Target, a DUF5666 domain-containing protein from a marine sediment metagenome: MGAIRKSVTKSITAENVFTDLIQVDKGDTGSISVSGTFVATVTLQRRLDGANWRDIESYTAQTEKDFEVGEGSEIRLGVKTGDYTSGTVEARLGI

Starting binder, a nanobody (VHH): QVQLVESGGGLVQSGDSLRLSCTASGRISRLYNMGWYRQAPGKRRELVADIERDGSTFYADSVKGRFTISRDNTKDTVYLQMNSLKPEDTAVYYCNALASLRLTDYWGKGTQVTVSS

The site is a patch of target strands and loops, with hydrophobic Leu48, Ile56, Phe67 and Val69 set among charged Arg46, Arg54, Glu57, Glu68 and Glu71. The nanobody meets it with CDR3, CDR2 and part of the framework. Numbering is sequential along each chain, not an antibody scheme. All structures and outcomes here are computed, and none was measured. Each mutant is built on and compared with the reference, the best design so far.

The first mutant is p.Ser100Gln + p.Asp105Glu, both in CDR3. Ser100 hydrogen-bonds to target Glu57, while Asp105 forms a salt bridge with target Arg46 and lies against the like-charged target Glu71. With these replacements, predicted affinity decreases. The model cannot place the binder reliably, and neither replacement can be blamed alone.

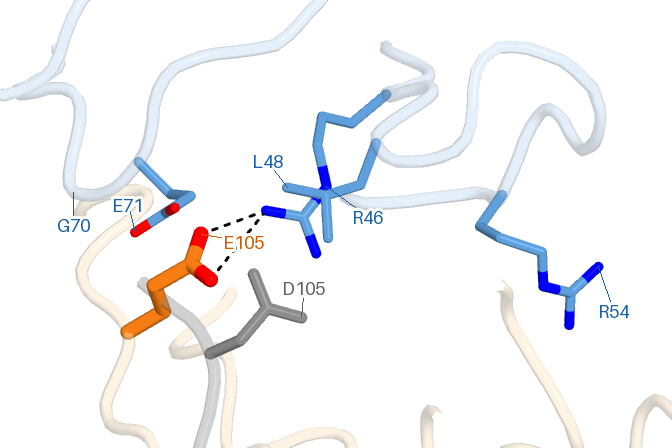
p.Asp105Glu, with the old side chain gray, the new one orange, and target Arg46, Leu48, Arg54, Gly70 and Glu71 blue. In every panel, a dashed line is a polar contact in that particular model; the discussion ignores those that don't recur across predictions.

Next, p.Ser100Lys replaces that same hydrogen-bonding serine. Modelled affinity stays about where it was. The lysine rests against target Ile56 and Glu57 without forming a salt bridge, and binder Glu52 is no longer close to the like-charged target Asp55. These gains may just offset the lost hydrogen bond.

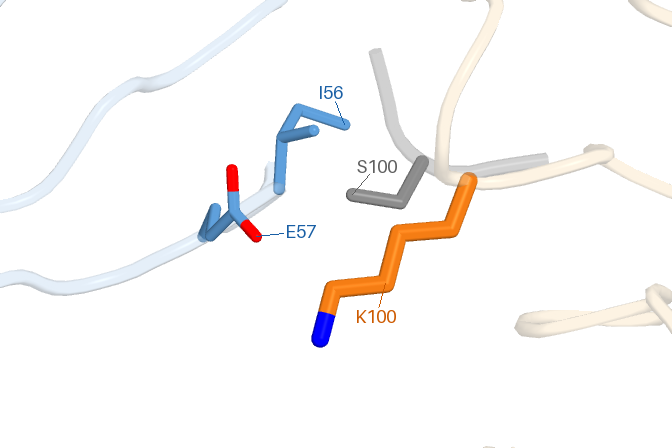
p.Ser100Lys beside target Ile56 and Glu57.

In p.Leu98Phe + p.Leu101Lys, two CDR3 leucines change. Leu98 touches target Arg46 and Ile56; Leu101 touches target Glu57, Lys65 and Phe67 and pairs backbones with target Glu68. What this produces is tighter predicted binding, so it becomes the reference. Phe98 keeps only the Arg46 contact, and Lys101 has no lasting contact. Binder Asp50 loses its packing against target Arg54, and the Glu52 repulsion disappears here too. An aromatic ring can suit an arginine, but the contacts don't really explain the gain or separate the replacements.

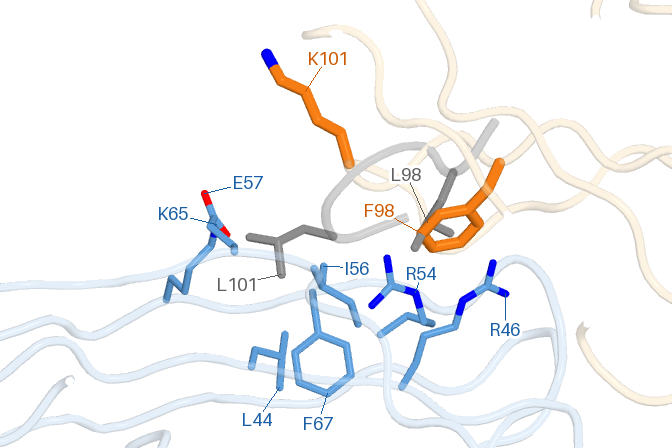
p.Leu98Phe + p.Leu101Lys with target residues including Arg46, Ile56, Glu57 and Phe67.

Now take p.Ser100Phe + p.Asp105Arg. In the new reference, Ser100 only grazes target Ile56, and Asp105 still pairs with target Arg46. The complex is predicted to form far less readily, and no dependable pose emerges. Putting one arginine opposite another is a plausible cause, though the bulky phenylalanine could contribute.

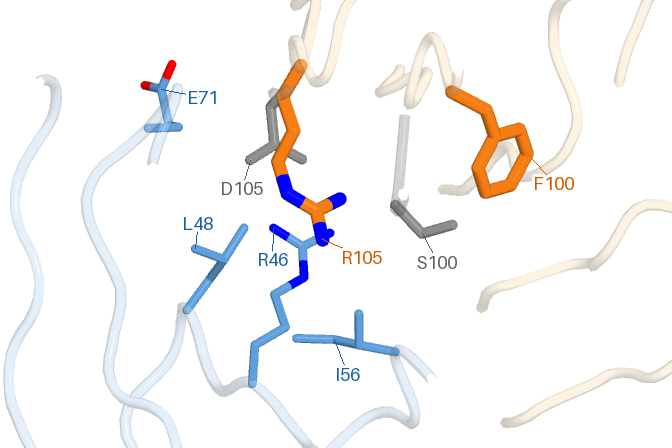
p.Ser100Phe + p.Asp105Arg laid onto the reference pose, with target Arg46, Leu48, Ile56 and Glu71.

Moving to CDR2, p.Asp50Leu + p.Phe58Arg replaces a salt bridge to target Arg54 and a ring lying against target Asn52 and Arg54. Following this, the target is expected to be bound far worse than by the reference. The pose is uncertain. Arg54 would lose both its counter-charge and its aromatic neighbor while gaining a positive one, and any of these could matter.

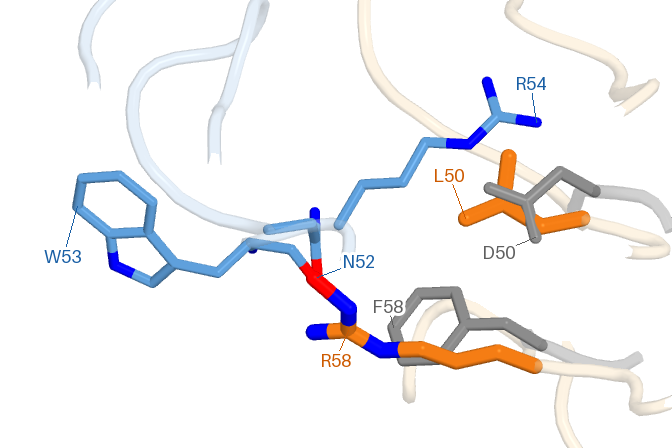
p.Asp50Leu + p.Phe58Arg near target Asn52, Trp53 and Arg54.

Consider p.Phe58Asp, which changes only that ring beside target Asn52 and Arg54. It worsens predicted binding greatly, leaving no trustworthy pose. An acid might seem a natural partner for arginine, but this spot apparently needs the broad surface of the ring more than another charge.

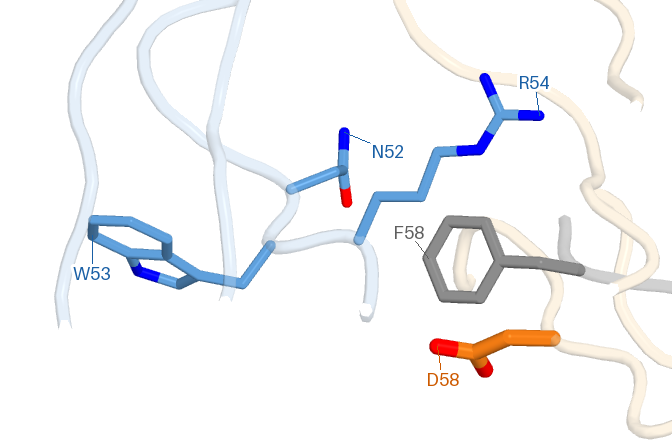
p.Phe58Asp near target Asn52, Trp53 and Arg54.

Back in CDR3, p.Thr104Ile replaces a residue that just brushes target Gly70 and Glu71. In that event, affinity will probably stay roughly put. The isoleucine makes no consistent contact, so its extra hydrophobic surface seems to go unused.

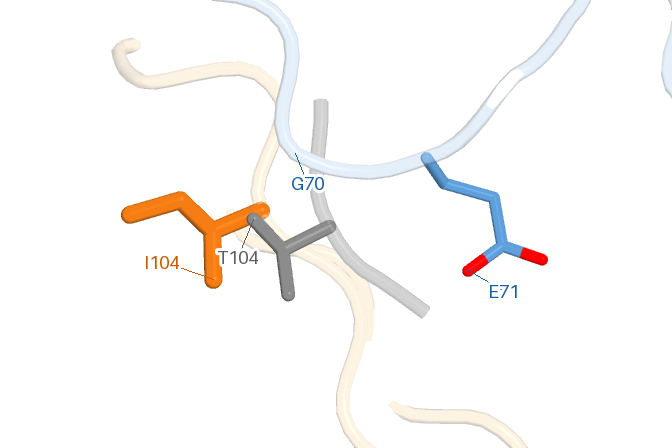
p.Thr104Ile beside target Gly70 and Glu71.

Next door is p.Leu103Ile. Leu103 nestles against target Ile56, Phe67 and Val69, with backbone hydrogen bonds to target Gly70 and Glu71. With isoleucine, computed affinity is about the same. The hydrophobic contacts and the Gly70 bond survive, the Glu71 bond goes, and binder Arg44 gains one to the backbone of target Asp49. The patch seems to accept either shape of aliphatic side chain.

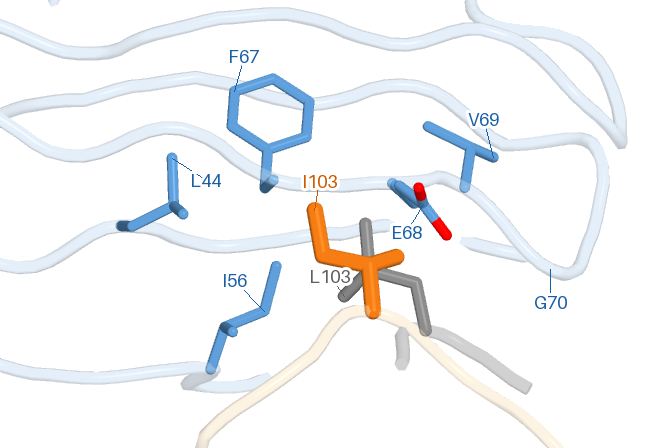
p.Leu103Ile among target residues including Ile56, Phe67, Val69 and Gly70.

The mutant p.Phe98Gly + p.Asp105Glu alters two partners of target Arg46, the ring against it and the acid paired with it. The result is much weaker predicted binding, with no settled pose. Glycine removes the side chain and loosens the CDR3 backbone, which could explain this, but the pair doesn't isolate it.

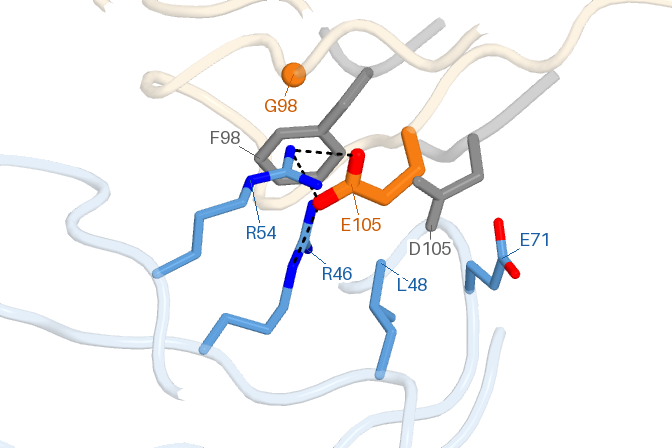
p.Phe98Gly + p.Asp105Glu with target Arg46, Leu48, Arg54 and Glu71.

In p.Phe58Ser + p.Asp105Ile, the ring on target Asn52 and Arg54 changes along with the acid at target Arg46. Upon these replacements, the modelled complex forms far less readily, and its geometry is unreliable. Each arginine would lose a partner, and either loss might be enough.

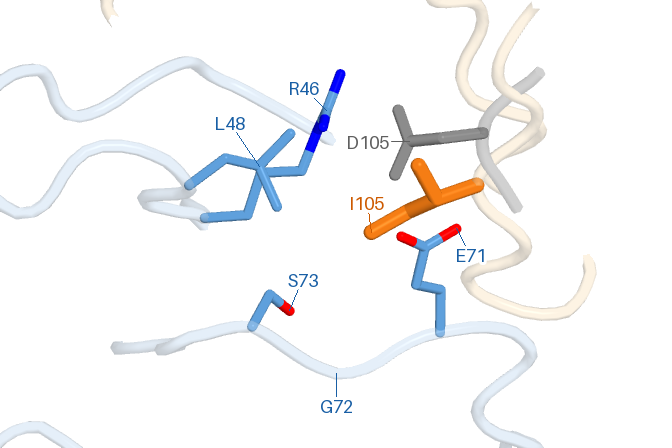
p.Asp105Ile with target residues including Arg46, Leu48 and Glu71.

Over in CDR1, p.Tyr32Lys replaces a tyrosine that has no stable contact with the target. Following it, the target is predicted to be bound far better, and this mutant becomes the reference. Lys32 reaches target Ile56. A flexible, positive side chain may suit a spot flanked by target Asp55 and Glu57, although no salt bridge appears and the new contact hardly accounts for so large a gain.

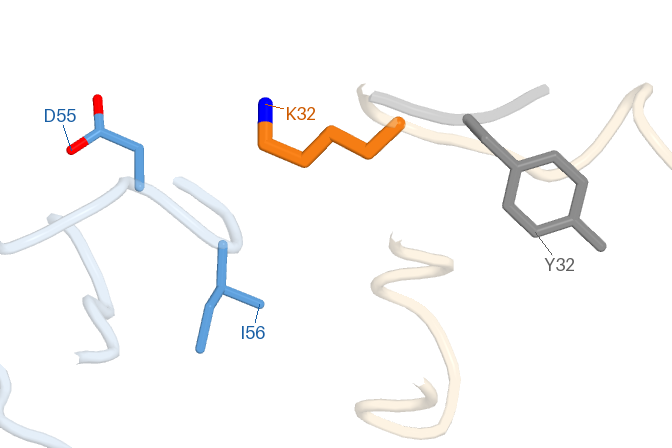
p.Tyr32Lys with target Asp55 and Ile56, the old binder laid onto the new pose.

Consider p.Asp105Glu by itself, where the aspartate still pairs with target Arg46 and crowds target Glu71. It improves predicted binding and is carried forward. The pose shifts: Glu105 keeps the Arg46 salt bridge, escapes Glu71, lies along target Val69 and Gly70, and hydrogen-bonds to the backbone of target Glu68 and Gly70. Binder Lys32 trades target Ile56 for a salt bridge with target Glu57, and binder Asn33 bonds to the backbone of target Asp55. Binder Arg102 loses its bond to target Gly70, and binder Leu103 leaves target Val69.

The longer side chain probably lets the loop settle differently while still reaching Arg46. The same replacement was in two losing mutants, but with other replacements and without Lys32, so context seems to matter.

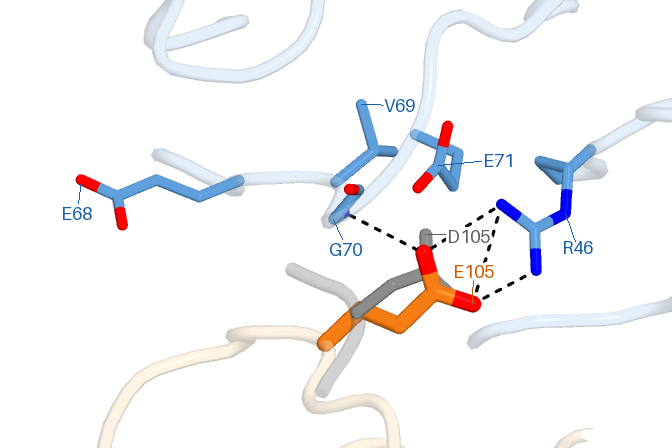
p.Asp105Glu with target Arg46 and Glu68 to Glu71, the old binder laid onto the new pose.

Then comes p.Asn96Lys, at a CDR3 position that only skims target Arg46. In this case, affinity will probably decrease sharply, and the model finds no convincing pose. A longer, positive side chain likely crowds or repels the arginine, so a light contact need not mean a free position.

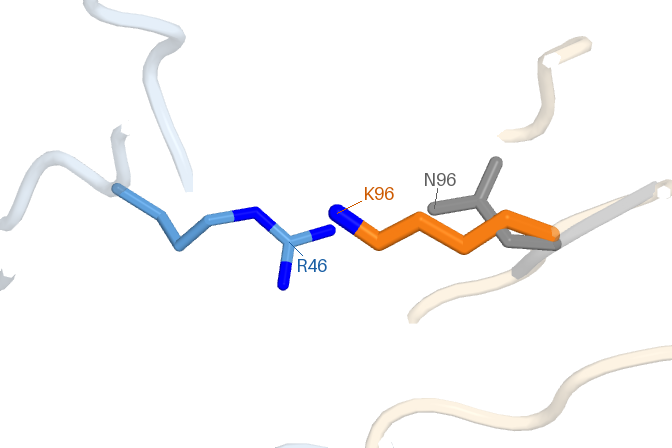
p.Asn96Lys laid onto the reference pose, beside target Arg46.

The mutant p.Asp50Val + p.Leu103Asp changes the salt-bridge partner of target Arg54 and the leucine that now sits against target Ile56, Glu57 and Phe67, its backbone paired with target Glu68. With both, predicted affinity falls steeply and the binder's placement is unclear. A lost charge pair and an acid pushed between hydrophobic residues and Glu57 are both plausible causes.

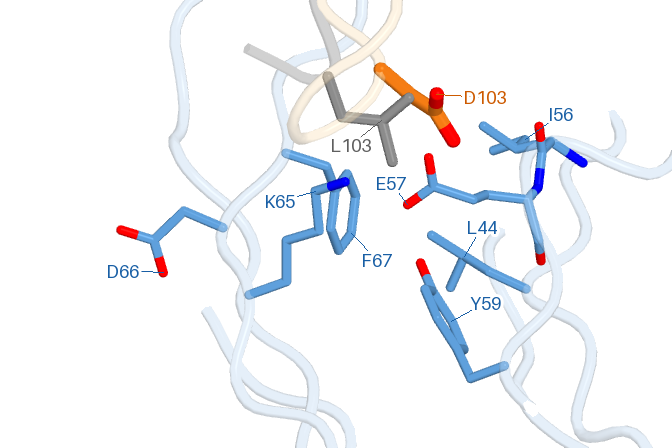
p.Leu103Asp laid onto the reference pose, with target residues including Ile56, Glu57 and Phe67.

In p.Phe58Met + p.Phe98Ser, two rings are replaced, one against target Asn52 and Arg54 and the other now against target Arg46 and Ile56. What comes out is far weaker computed binding. The pose moves, Met58 keeps only Arg54, and Ser98 hydrogen-bonds to Arg54, as do binder Tyr37 and Asn96. Binder Arg102 gains a salt bridge with target Glu68, but Lys32 loses target Glu57 and binder Arg45 leaves target Leu48. The new polar contacts apparently cannot make up for these losses, though neither ring is tested alone here.

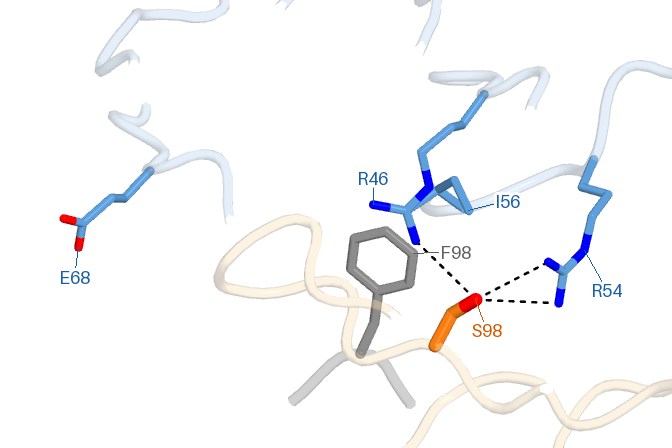
p.Phe98Ser with target Arg46, Arg54, Ile56 and Glu68.

With p.Leu103Ser, only the leucine against target Ile56, Glu57 and Phe67 changes. The complex is expected to form much less readily. Ser103 hydrogen-bonds to Glu57 and retains Phe67 and the backbone bond to target Glu68, but it loses Ile56, and binder Lys32 no longer packs against Glu57. Since isoleucine was tolerated earlier, hydrophobic bulk looks like the requirement.

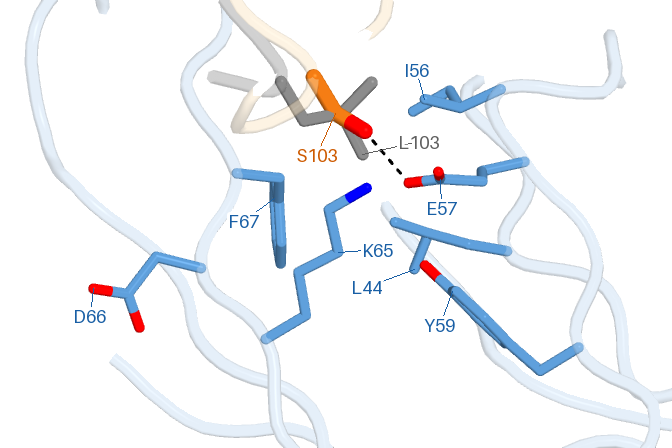
p.Leu103Ser with target residues including Ile56, Glu57 and Phe67.

The best design overall is p.Tyr32Lys + p.Leu98Phe + p.Leu101Lys + p.Asp105Glu, predicted to bind far better than the start, with a confidently modelled interface: QVQLVESGGGLVQSGDSLRLSCTASGRISRLKNMGWYRQAPGKRRELVADIERDGSTFYADSVKGRFTISRDNTKDTVYLQMNSLKPEDTAVYYCNAFASKRLTEYWGKGTQVTVSS

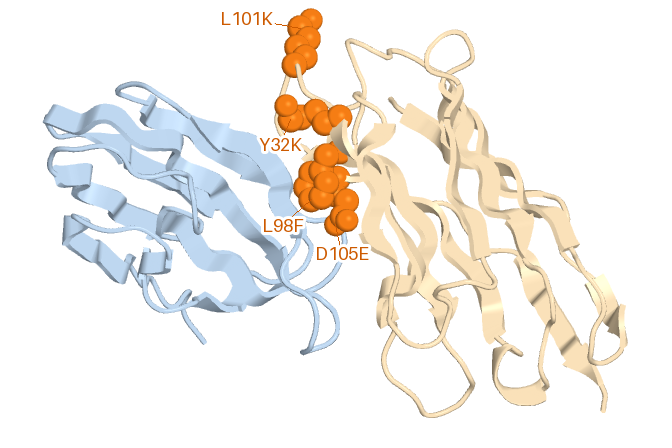
The final complex, target pale blue and binder pale orange, with side chains that differ from the start as orange spheres.

For this target, the predictions favor giving each of its two central arginines an acid and an aromatic ring: binder Asp50 and Phe58 for target Arg54, and binder Glu105 and Phe98 for target Arg46. Single replacements support Phe58 and Glu105, whereas Asp50 and Phe98 were only changed in pairs. The predictions also favor lysine at binder position 32, facing target Glu57, and leucine or a similar aliphatic residue at 103, against target Ile56 and Phe67. Framework Tyr37, Arg45 and Trp107 surround target Leu48 in the model but were never varied.

Binder positions 100 and 104 each tolerated a replacement without gain. The things to avoid appear to be positive charge beside target Arg46 (binder 96 and probably 105), small polar residues at binder 58 or 103, and probably stripping the bulk from binder 98.